# Reshaping a minibinder against an XRE family regulator

Our target is an XRE family transcriptional regulator from Eubacteriales.

Target sequence: MIGKTTTQLLKELENFNTFEEYENANRDSMISKNLSEYLTDLLNERNLTKAEVIRKAELSDGYAYQIFSGLKTAPKRDKLICLSIGMGLSVNETNSVLKIAGLSPLYPKIKRDSIIIINMNNNKSVVEINEALYNEGEDTLN

Starting minibinder, 66 residues: MKTFEENIKELGEAAKKISNKYSIDEIKIMAVFGIPIIFQKLYGGKDPTDEESEYAFNIFKEVLNQ

The two are predicted to dock like this:
């Protein structure tokens, strides 16, 4: 069964007096993996190679390996969006990656983000999304 | 700067010598950790920028693939 939503967990937090009580009730919903572990698990679950993902993401090899190794502790938001596209992640999965990295999720009330979301929902590549961004006067993913 | 590129080339040559023992992923991971160590040693403990790291990684790859 899918875990609880953030909204559900926020409501539950009103009913707990300590973190330990909350954690014991919601252990399966807690995120314990760092970014590199989370990304590596996604690669394995999807039977993807780093080489294939890096190519689709339009990322430099060195930058991507710094992310996967955990050496790059604070990757740029656009780089993680590109990596998520290269992995074939949904918008929701991409937002999970961004949240784990401590970055703002793709938000439909922001023009640039809405263009990214629409094109991701249509299974567009990084190159195609950058064309859409450029055509709308927005900075491309870089 | 006089020796950064030379040190990276040496790292690449060392990686070639062990390339039959390790996967390409393992070798690339070793390189991403080795590059900032070399940079810090040469430049007073400073971390390389993303551009400097990528420049070094490309030199490493060129040597590795020779």
């Amino acid at each position: 069964m899918i875990g609880k939503t953030t909204t559900q967990l926020l409501k539950e937090l009103e009913n707990f007096n300590t973190f330990e009580e909350y954690e014991n009730a919601n252990r399966d919903s807690m995120i314990s993996k760092n970014l590199s572990e989370y990304l590596t698990d996604l690669l394995n679950e999807r039977n993807l190679t780093k080489a294939e993902v890096i190519r689709k993401a339009e990322l430099s090899d060195g930058y991507a390996y710094q992310i996967f190794s955990g050496l790059k502790t604070a990757p740029k938001r656009d780089k993680l969006i590109c990596l998520s596209i290269g992995m074939g992640l949904s918008v929701n999965e991409t937002n999970s990656v961004l949240k784990i990295a401590g970055l703002s999720p793709l938000y439909p009330k922001i023009k640039r983000d809405s263009i990214i979301i629409i094109n991701m929902n249509n299974n567009k590549s990084v190159v195609e999304i950058n064309e859409a961004l450029y055509n709308e006067g927005e900075d491309t993913l870089n | 700067m006089k020796t950064f590129e030379e040190n990276i080339k040496e790292l690449g040559e060392a990686a070639k010598k062990i390339s039959n023992k390790y996967s390409i992923d393992e070798i690339k991971i070793m390189a991403v950790f080795g590059i900032p160590i070399i940079f810090q040693k040469l430049y007073g403990g400073k971390d390389p920028t993303d551009e400097e790291s990528e420049y070094a990684f490309n030199i490493f790859k060129e040597v590795l693939n020779q």

Nothing here has been tested at the bench: all structures and effects on binding are a model's predictions.

## 1. K28->L/E54->H

We begin with the starting design as our template. Its K28, on helix 2, forms a salt bridge with target D61 and rests against Y65. Its E54, on helix 3, hydrogen-bonds to target S60 and the backbone of Y63.

The variant is a large predicted loss, with no reliable binding mode. Two polar connections are disturbed at once, so we cannot apportion the blame.

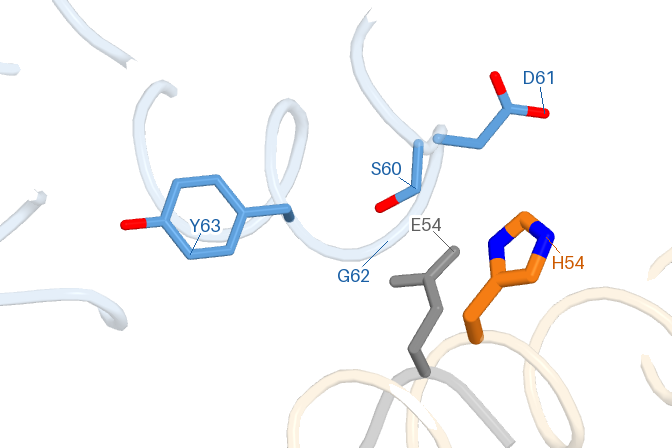
E54->H beside target S60, D61, G62 and Y63, with the old side chain gray, the new one orange and the target blue. In every panel, a dashed line is a polar contact in that particular model; some don't hold up in repeat predictions, and the text doesn't count them.

## 2. D50->N

Further back on helix 3, the binder's D50 lies against target Y63 and pairs with K72.

The calculation strongly disfavors asparagine and cannot place the binder with confidence. Since the amide keeps nearly the same shape, the likely cause is the missing negative charge opposite K72.

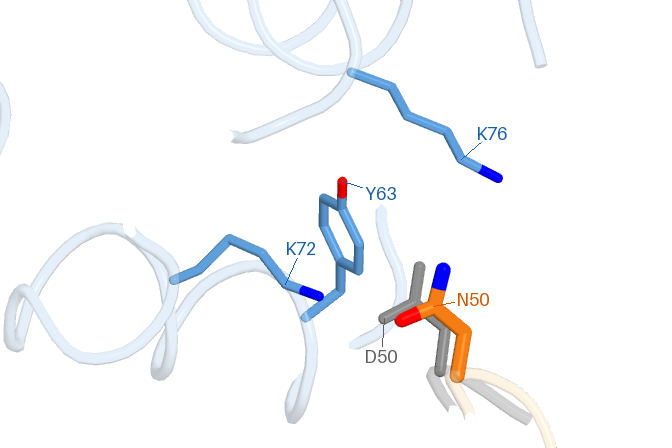
D50->N, laid onto the template's pose, with target Y63, K72 and K76.

## 3. E54->W

Now E54 changes alone, the residue that hydrogen-bonds to target S60 and the Y63 backbone.

We get a large predicted loss, and no convincing complex. Tryptophan probably brings too much rigid bulk to a spot where a slender polar chain approaches the target's backbone.

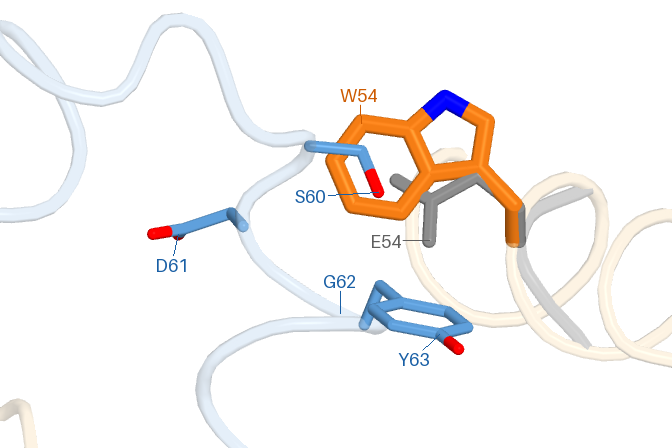
E54->W, overlaid on the template's pose, near target S60 through Y63.

## 4. K28->L/D50->A

This pair replaces two salt-bridging residues: K28, the partner of target D61, and D50, the partner of target K72.

It is heavily disfavored by the calculation, and the docking becomes uncertain. Removing the charge at 50 was already costly alone, so we learn little about leucine at 28.

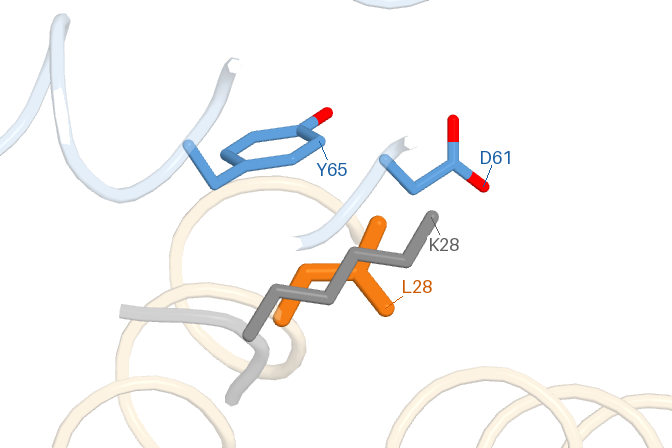
K28->L with target D61 and Y65.

## 5. K28->Q

Here we isolate K28, which touches target D61 and Y65.

The predicted loss is large, with no dependable pose to inspect. Glutamine presumably gives up the salt bridge without offering Y65 anything in exchange.

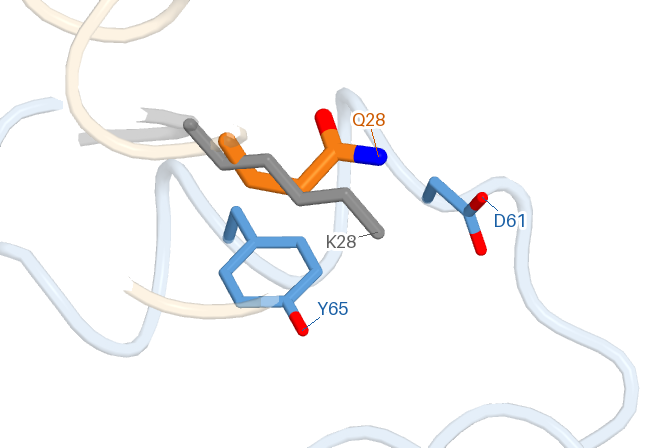
K28->Q next to target D61 and Y65.

## 6. D25->Q

One turn earlier on helix 2, D25 forms a salt bridge with target K50, and both touches and hydrogen-bonds to Y65.

The calculation comes down firmly against glutamine and finds no clear way to dock the variant. The side chain is both longer and neutral, and either change could upset this polar cluster.

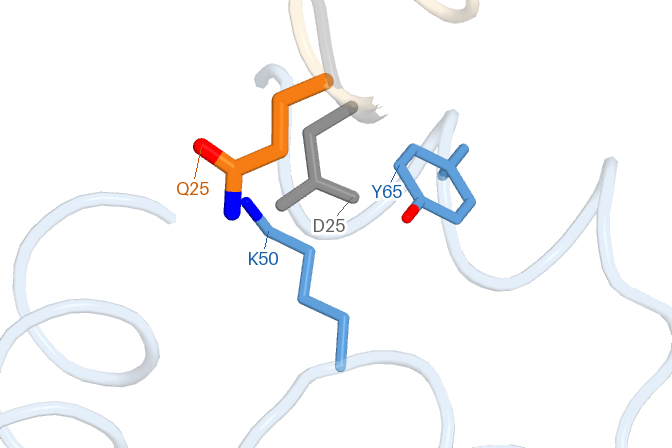
D25->Q, superimposed on the template's pose, with target K50 and Y65.

## 7. K28->R/V32->I

These are two conservative replacements on helix 2. K28 meets target D61 and Y65, while V32 nestles against Y65 and Q66.

The result is a large predicted loss, and the pose is unresolved. Keeping a positive charge at 28 is not enough for this pair. Arginine's geometry or isoleucine's extra carbon could be responsible.

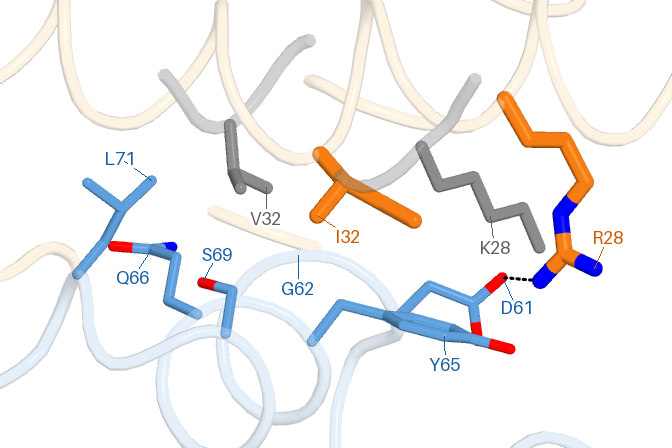
K28->R/V32->I among target D61, Y65, Q66, S69 and L71.

## 8. P36->A

The binder's P36, also in helix 2, only grazes target L71.

Alanine is a predicted gain, and this variant becomes the template. A36 still hardly reaches L71, but V32 now packs against it, while D25 loses its packing on Y65 and keeps the hydrogen bond. Proline lacks the backbone NH that a helix uses, so replacing it may let helix 2 settle more comfortably.

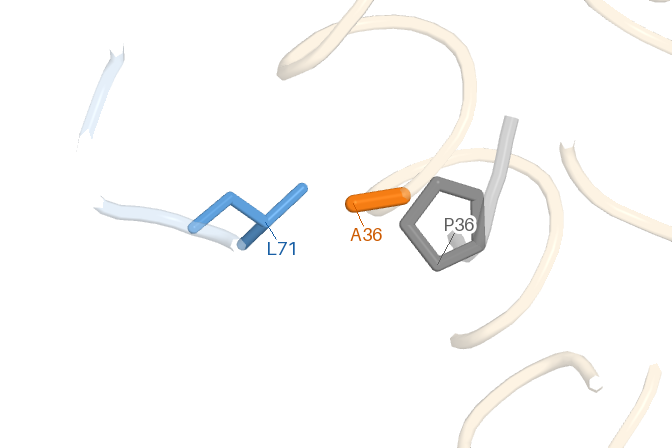
P36->A beside target L71.

## 9. D25->Y

In the new template, D25 leans on target K50, pairs with its charge and hydrogen-bonds to Y65.

Tyrosine brings a large predicted loss and leaves the binder's placement in doubt. A big neutral ring seems a poor substitute for a compact carboxylate between those partners.

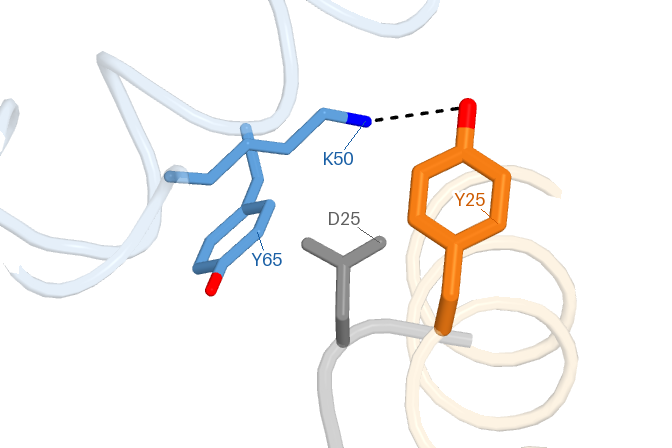
D25->Y with target K50 and Y65.

## 10. V32->L

The binder's V32 now sits against three target residues: Y65, Q66 and L71.

Leucine is strongly disfavored by the calculation, which yields no trustworthy complex. It is still hydrophobic, but it reaches farther and branches differently, suggesting that shape matters in this space.

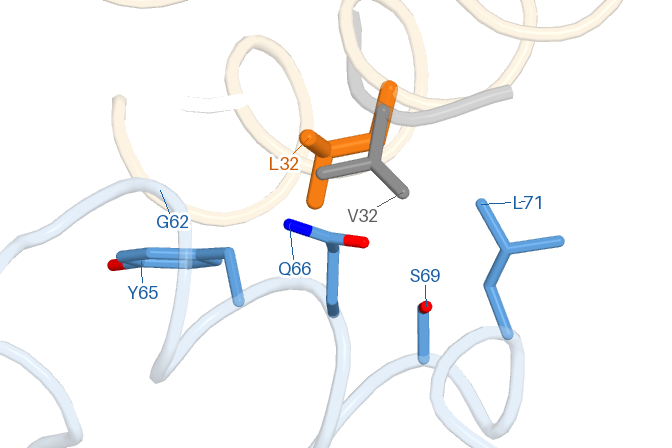
V32->L, placed on the template's pose, among target G62, Y65, Q66, S69 and L71.

## 11. K28->Y/A36->H

Two rings enter helix 2. One replaces K28, with its salt bridge to target D61 and contact with Y65. The other replaces A36, at the fringe of target L71.

The calculation favors the pair, and we carry both forward. The pose shifts: Y28 packs against Y65, H36 rests on L71, and D25 gains a hydrogen bond to the K50 backbone. So the salt bridge at 28 is dispensable in this setting, perhaps because ring packing compensates. Neither replacement is tested alone, so the credit stays with the pair.

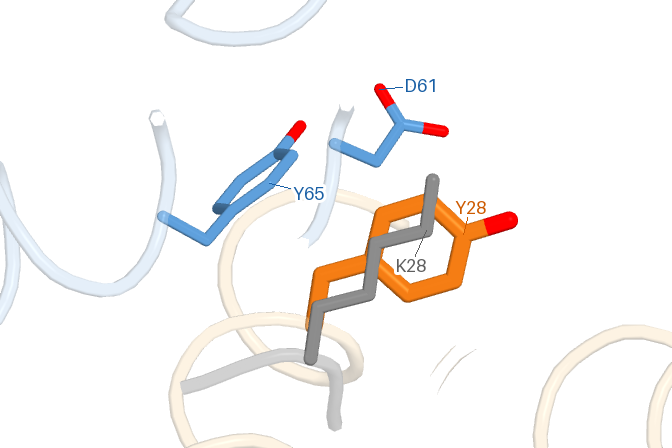
K28->Y near target D61 and Y65.

## 12. D25->Q

Glutamine returns in a different setting. The template's D25 now touches target K50 and hydrogen-bonds to Y65 and the backbones of K50 and A51.

This is a large predicted loss. Q25 keeps the K50 backbone bond but merely packs on Y65 and loses the bond to A51, while binder I29 leaves target F68. Binder Y22, E26 and M30 pick up target L13, F19 and L10, respectively. Those added contacts apparently cannot make up for the aspartate's hydrogen-bond network.

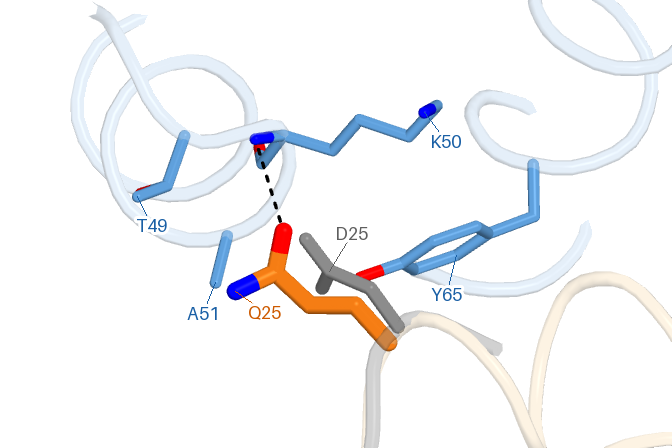
D25->Q with target T49, K50, A51 and Y65, the old binder laid onto the new pose.

## 13. D25->Y/F33->N

Here D25, bonded to target K50, A51 and Y65, changes together with F33, which lies on target S69 and L71.

The variant is sharply disfavored by the calculation, and no credible pose emerges. Tyrosine at 25 was costly by itself earlier, so we cannot judge asparagine at 33.

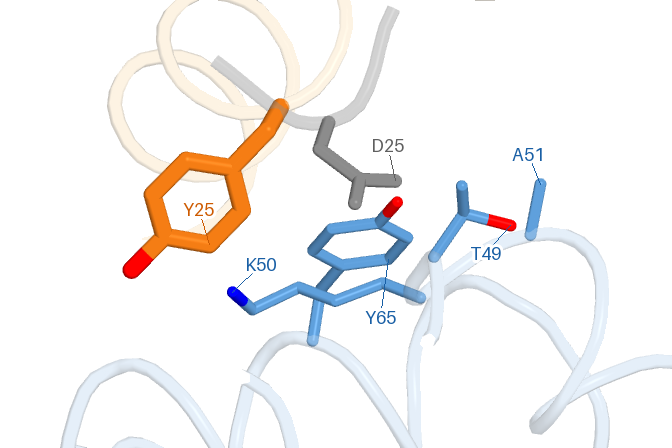
D25->Y beside target T49, K50, A51 and Y65.

## 14. V32->N

We return to V32 and its target neighbors Y65, Q66 and L71.

Asparagine gives a large predicted loss, with no settled docking. A polar amide is probably ill suited to packing between a ring and a leucine. Together with V32->L, this suggests a need for both small size and nonpolar character.

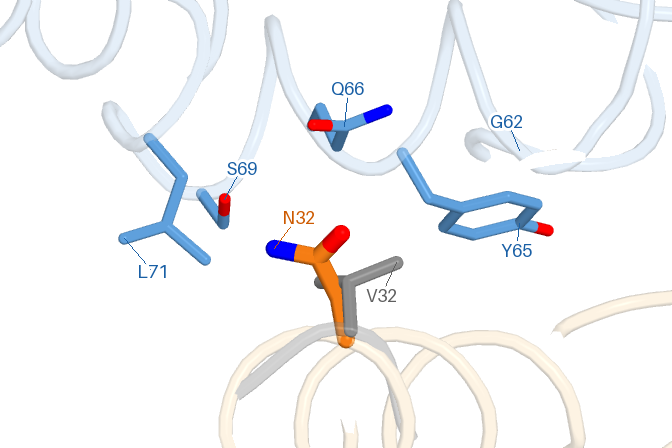
V32->N, overlaid on the template's pose, with target G62, Y65, Q66, S69 and L71.

## 15. F33->E

Next, F33 changes alone, trading the ring that covers target S69 and L71 for an acid.

The outcome is a predicted gain, and E33 joins the template. The pose shifts, and glutamate only brushes those two residues. The contacts do not explain the gain, though removing the ring may allow the rest of the helix to seat better.

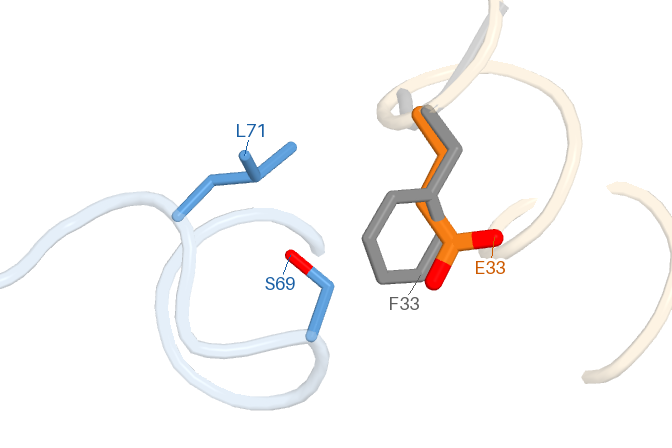
F33->E next to target S69 and L71.

## 16. I29->A/F57->Y

On helix 2, I29 packs against target K50, Y65, F68 and S69. On helix 3, F57 lies over target D61 and G62.

Replacing both produces a large predicted loss. A29 makes no lasting target contact, and Y57 touches G62 and Q66, leaving D61, which binder Y28 now reaches. Binder V32 loses Q66, and E54 loses its bond to the G62 backbone. The gap left by isoleucine is a plausible cause, but the added hydroxyl at 57 may contribute.

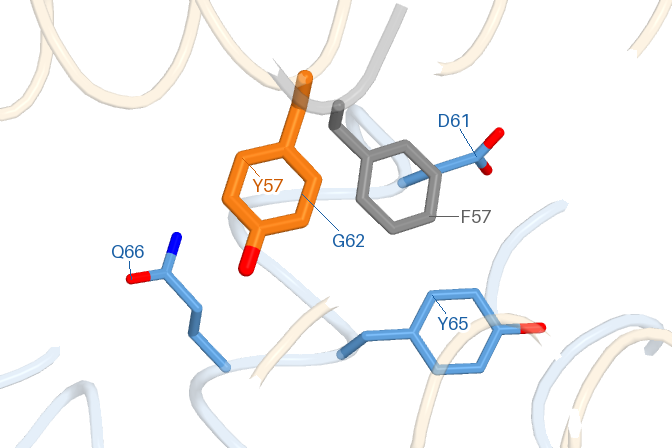
F57->Y among target D61, G62, Y65 and Q66.

## 17. E54->Q

The template's E54 hydrogen-bonds to target S60 and the backbone of G62.

Glutamine is essentially neutral in the calculation, and we keep the template. The pose shifts, with Q54 holding the G62 bond and exchanging S60 for D61. Hydrogen bonding from a chain of this length appears to matter more than charge.

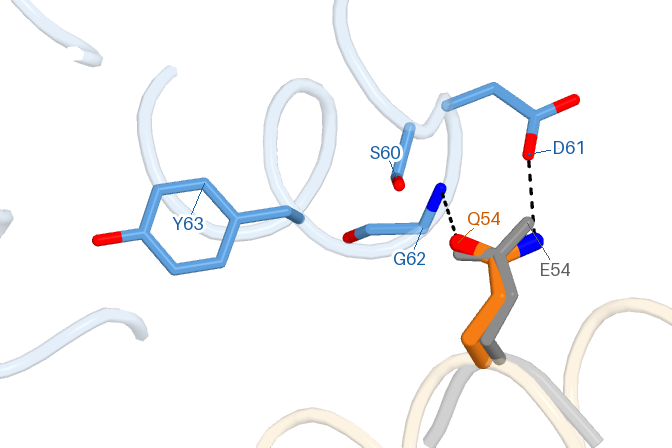
E54->Q with target S60, D61, G62 and Y63.

## 18. D25->N/E54->Y

Both acids here make hydrogen bonds: D25 with target K50, A51 and Y65, and E54 with target S60 and G62.

The calculation strongly disfavors the pair and offers no reliable complex. Another ring at 54 fits the earlier pattern, but losing the charge at 25 could also matter.

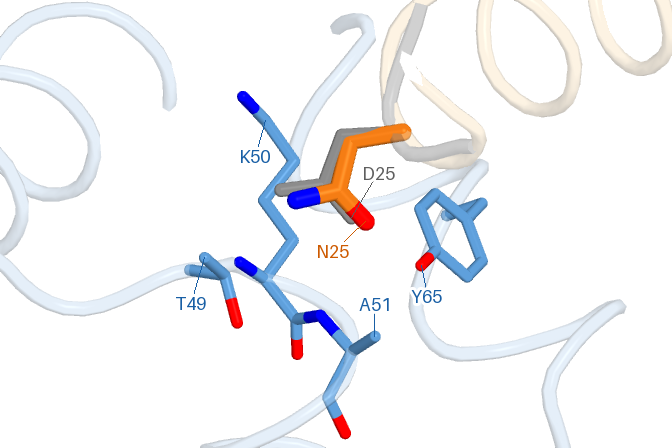
D25->N, superimposed on the template's pose, near target T49, K50, A51 and Y65.

## What this target wants

The best design is variant 15, which differs from the start by K28->Y/F33->E/P36->H. It is a large predicted gain overall, with a confidently modelled interface.

Final sequence: MKTFEENIKELGEAAKKISNKYSIDEIYIMAVEGIHIIFQKLYGGKDPTDEESEYAFNIFKEVLNQ

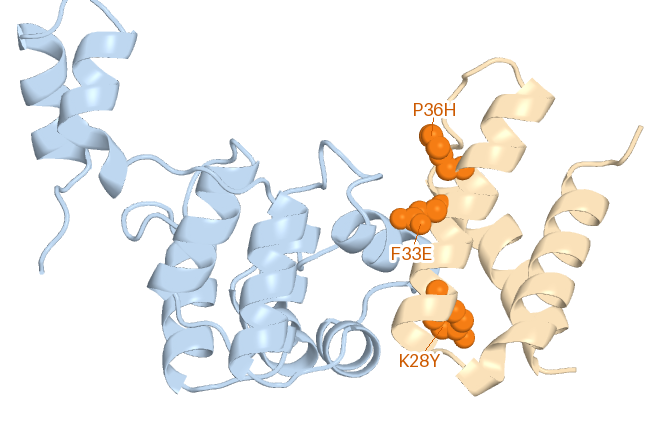
The final complex, with the target pale blue, the binder pale orange and side chains that differ from the start shown as orange spheres.

On binder helix 2, the predictions favor close packing around target Y65 and L71, held in place by a short acid. That acid is D25, which bonds to Y65 and the K50 and A51 backbones. I29 supplies a broad nonpolar contact and V32 a compact one. Y28 and H36, favored as a pair, lay rings against Y65 and L71. At 33, glutamate is preferred to phenylalanine despite making less contact.

On helix 3, they favor a negative charge at 50, opposite target K72, and a slender hydrogen-bonding chain at 54, either glutamate or glutamine. The model also has binder S53 bonding to Q66, F57 covering D61 and G62, and K61 pairing with D61, though none of these three is tested alone.

The calculations argue against longer neutral side chains at 25, larger or polar ones at 32, proline at 36, loss of the charge at 50 and rings at 54. Shrinking I29 also looks risky, although that evidence comes from a double replacement.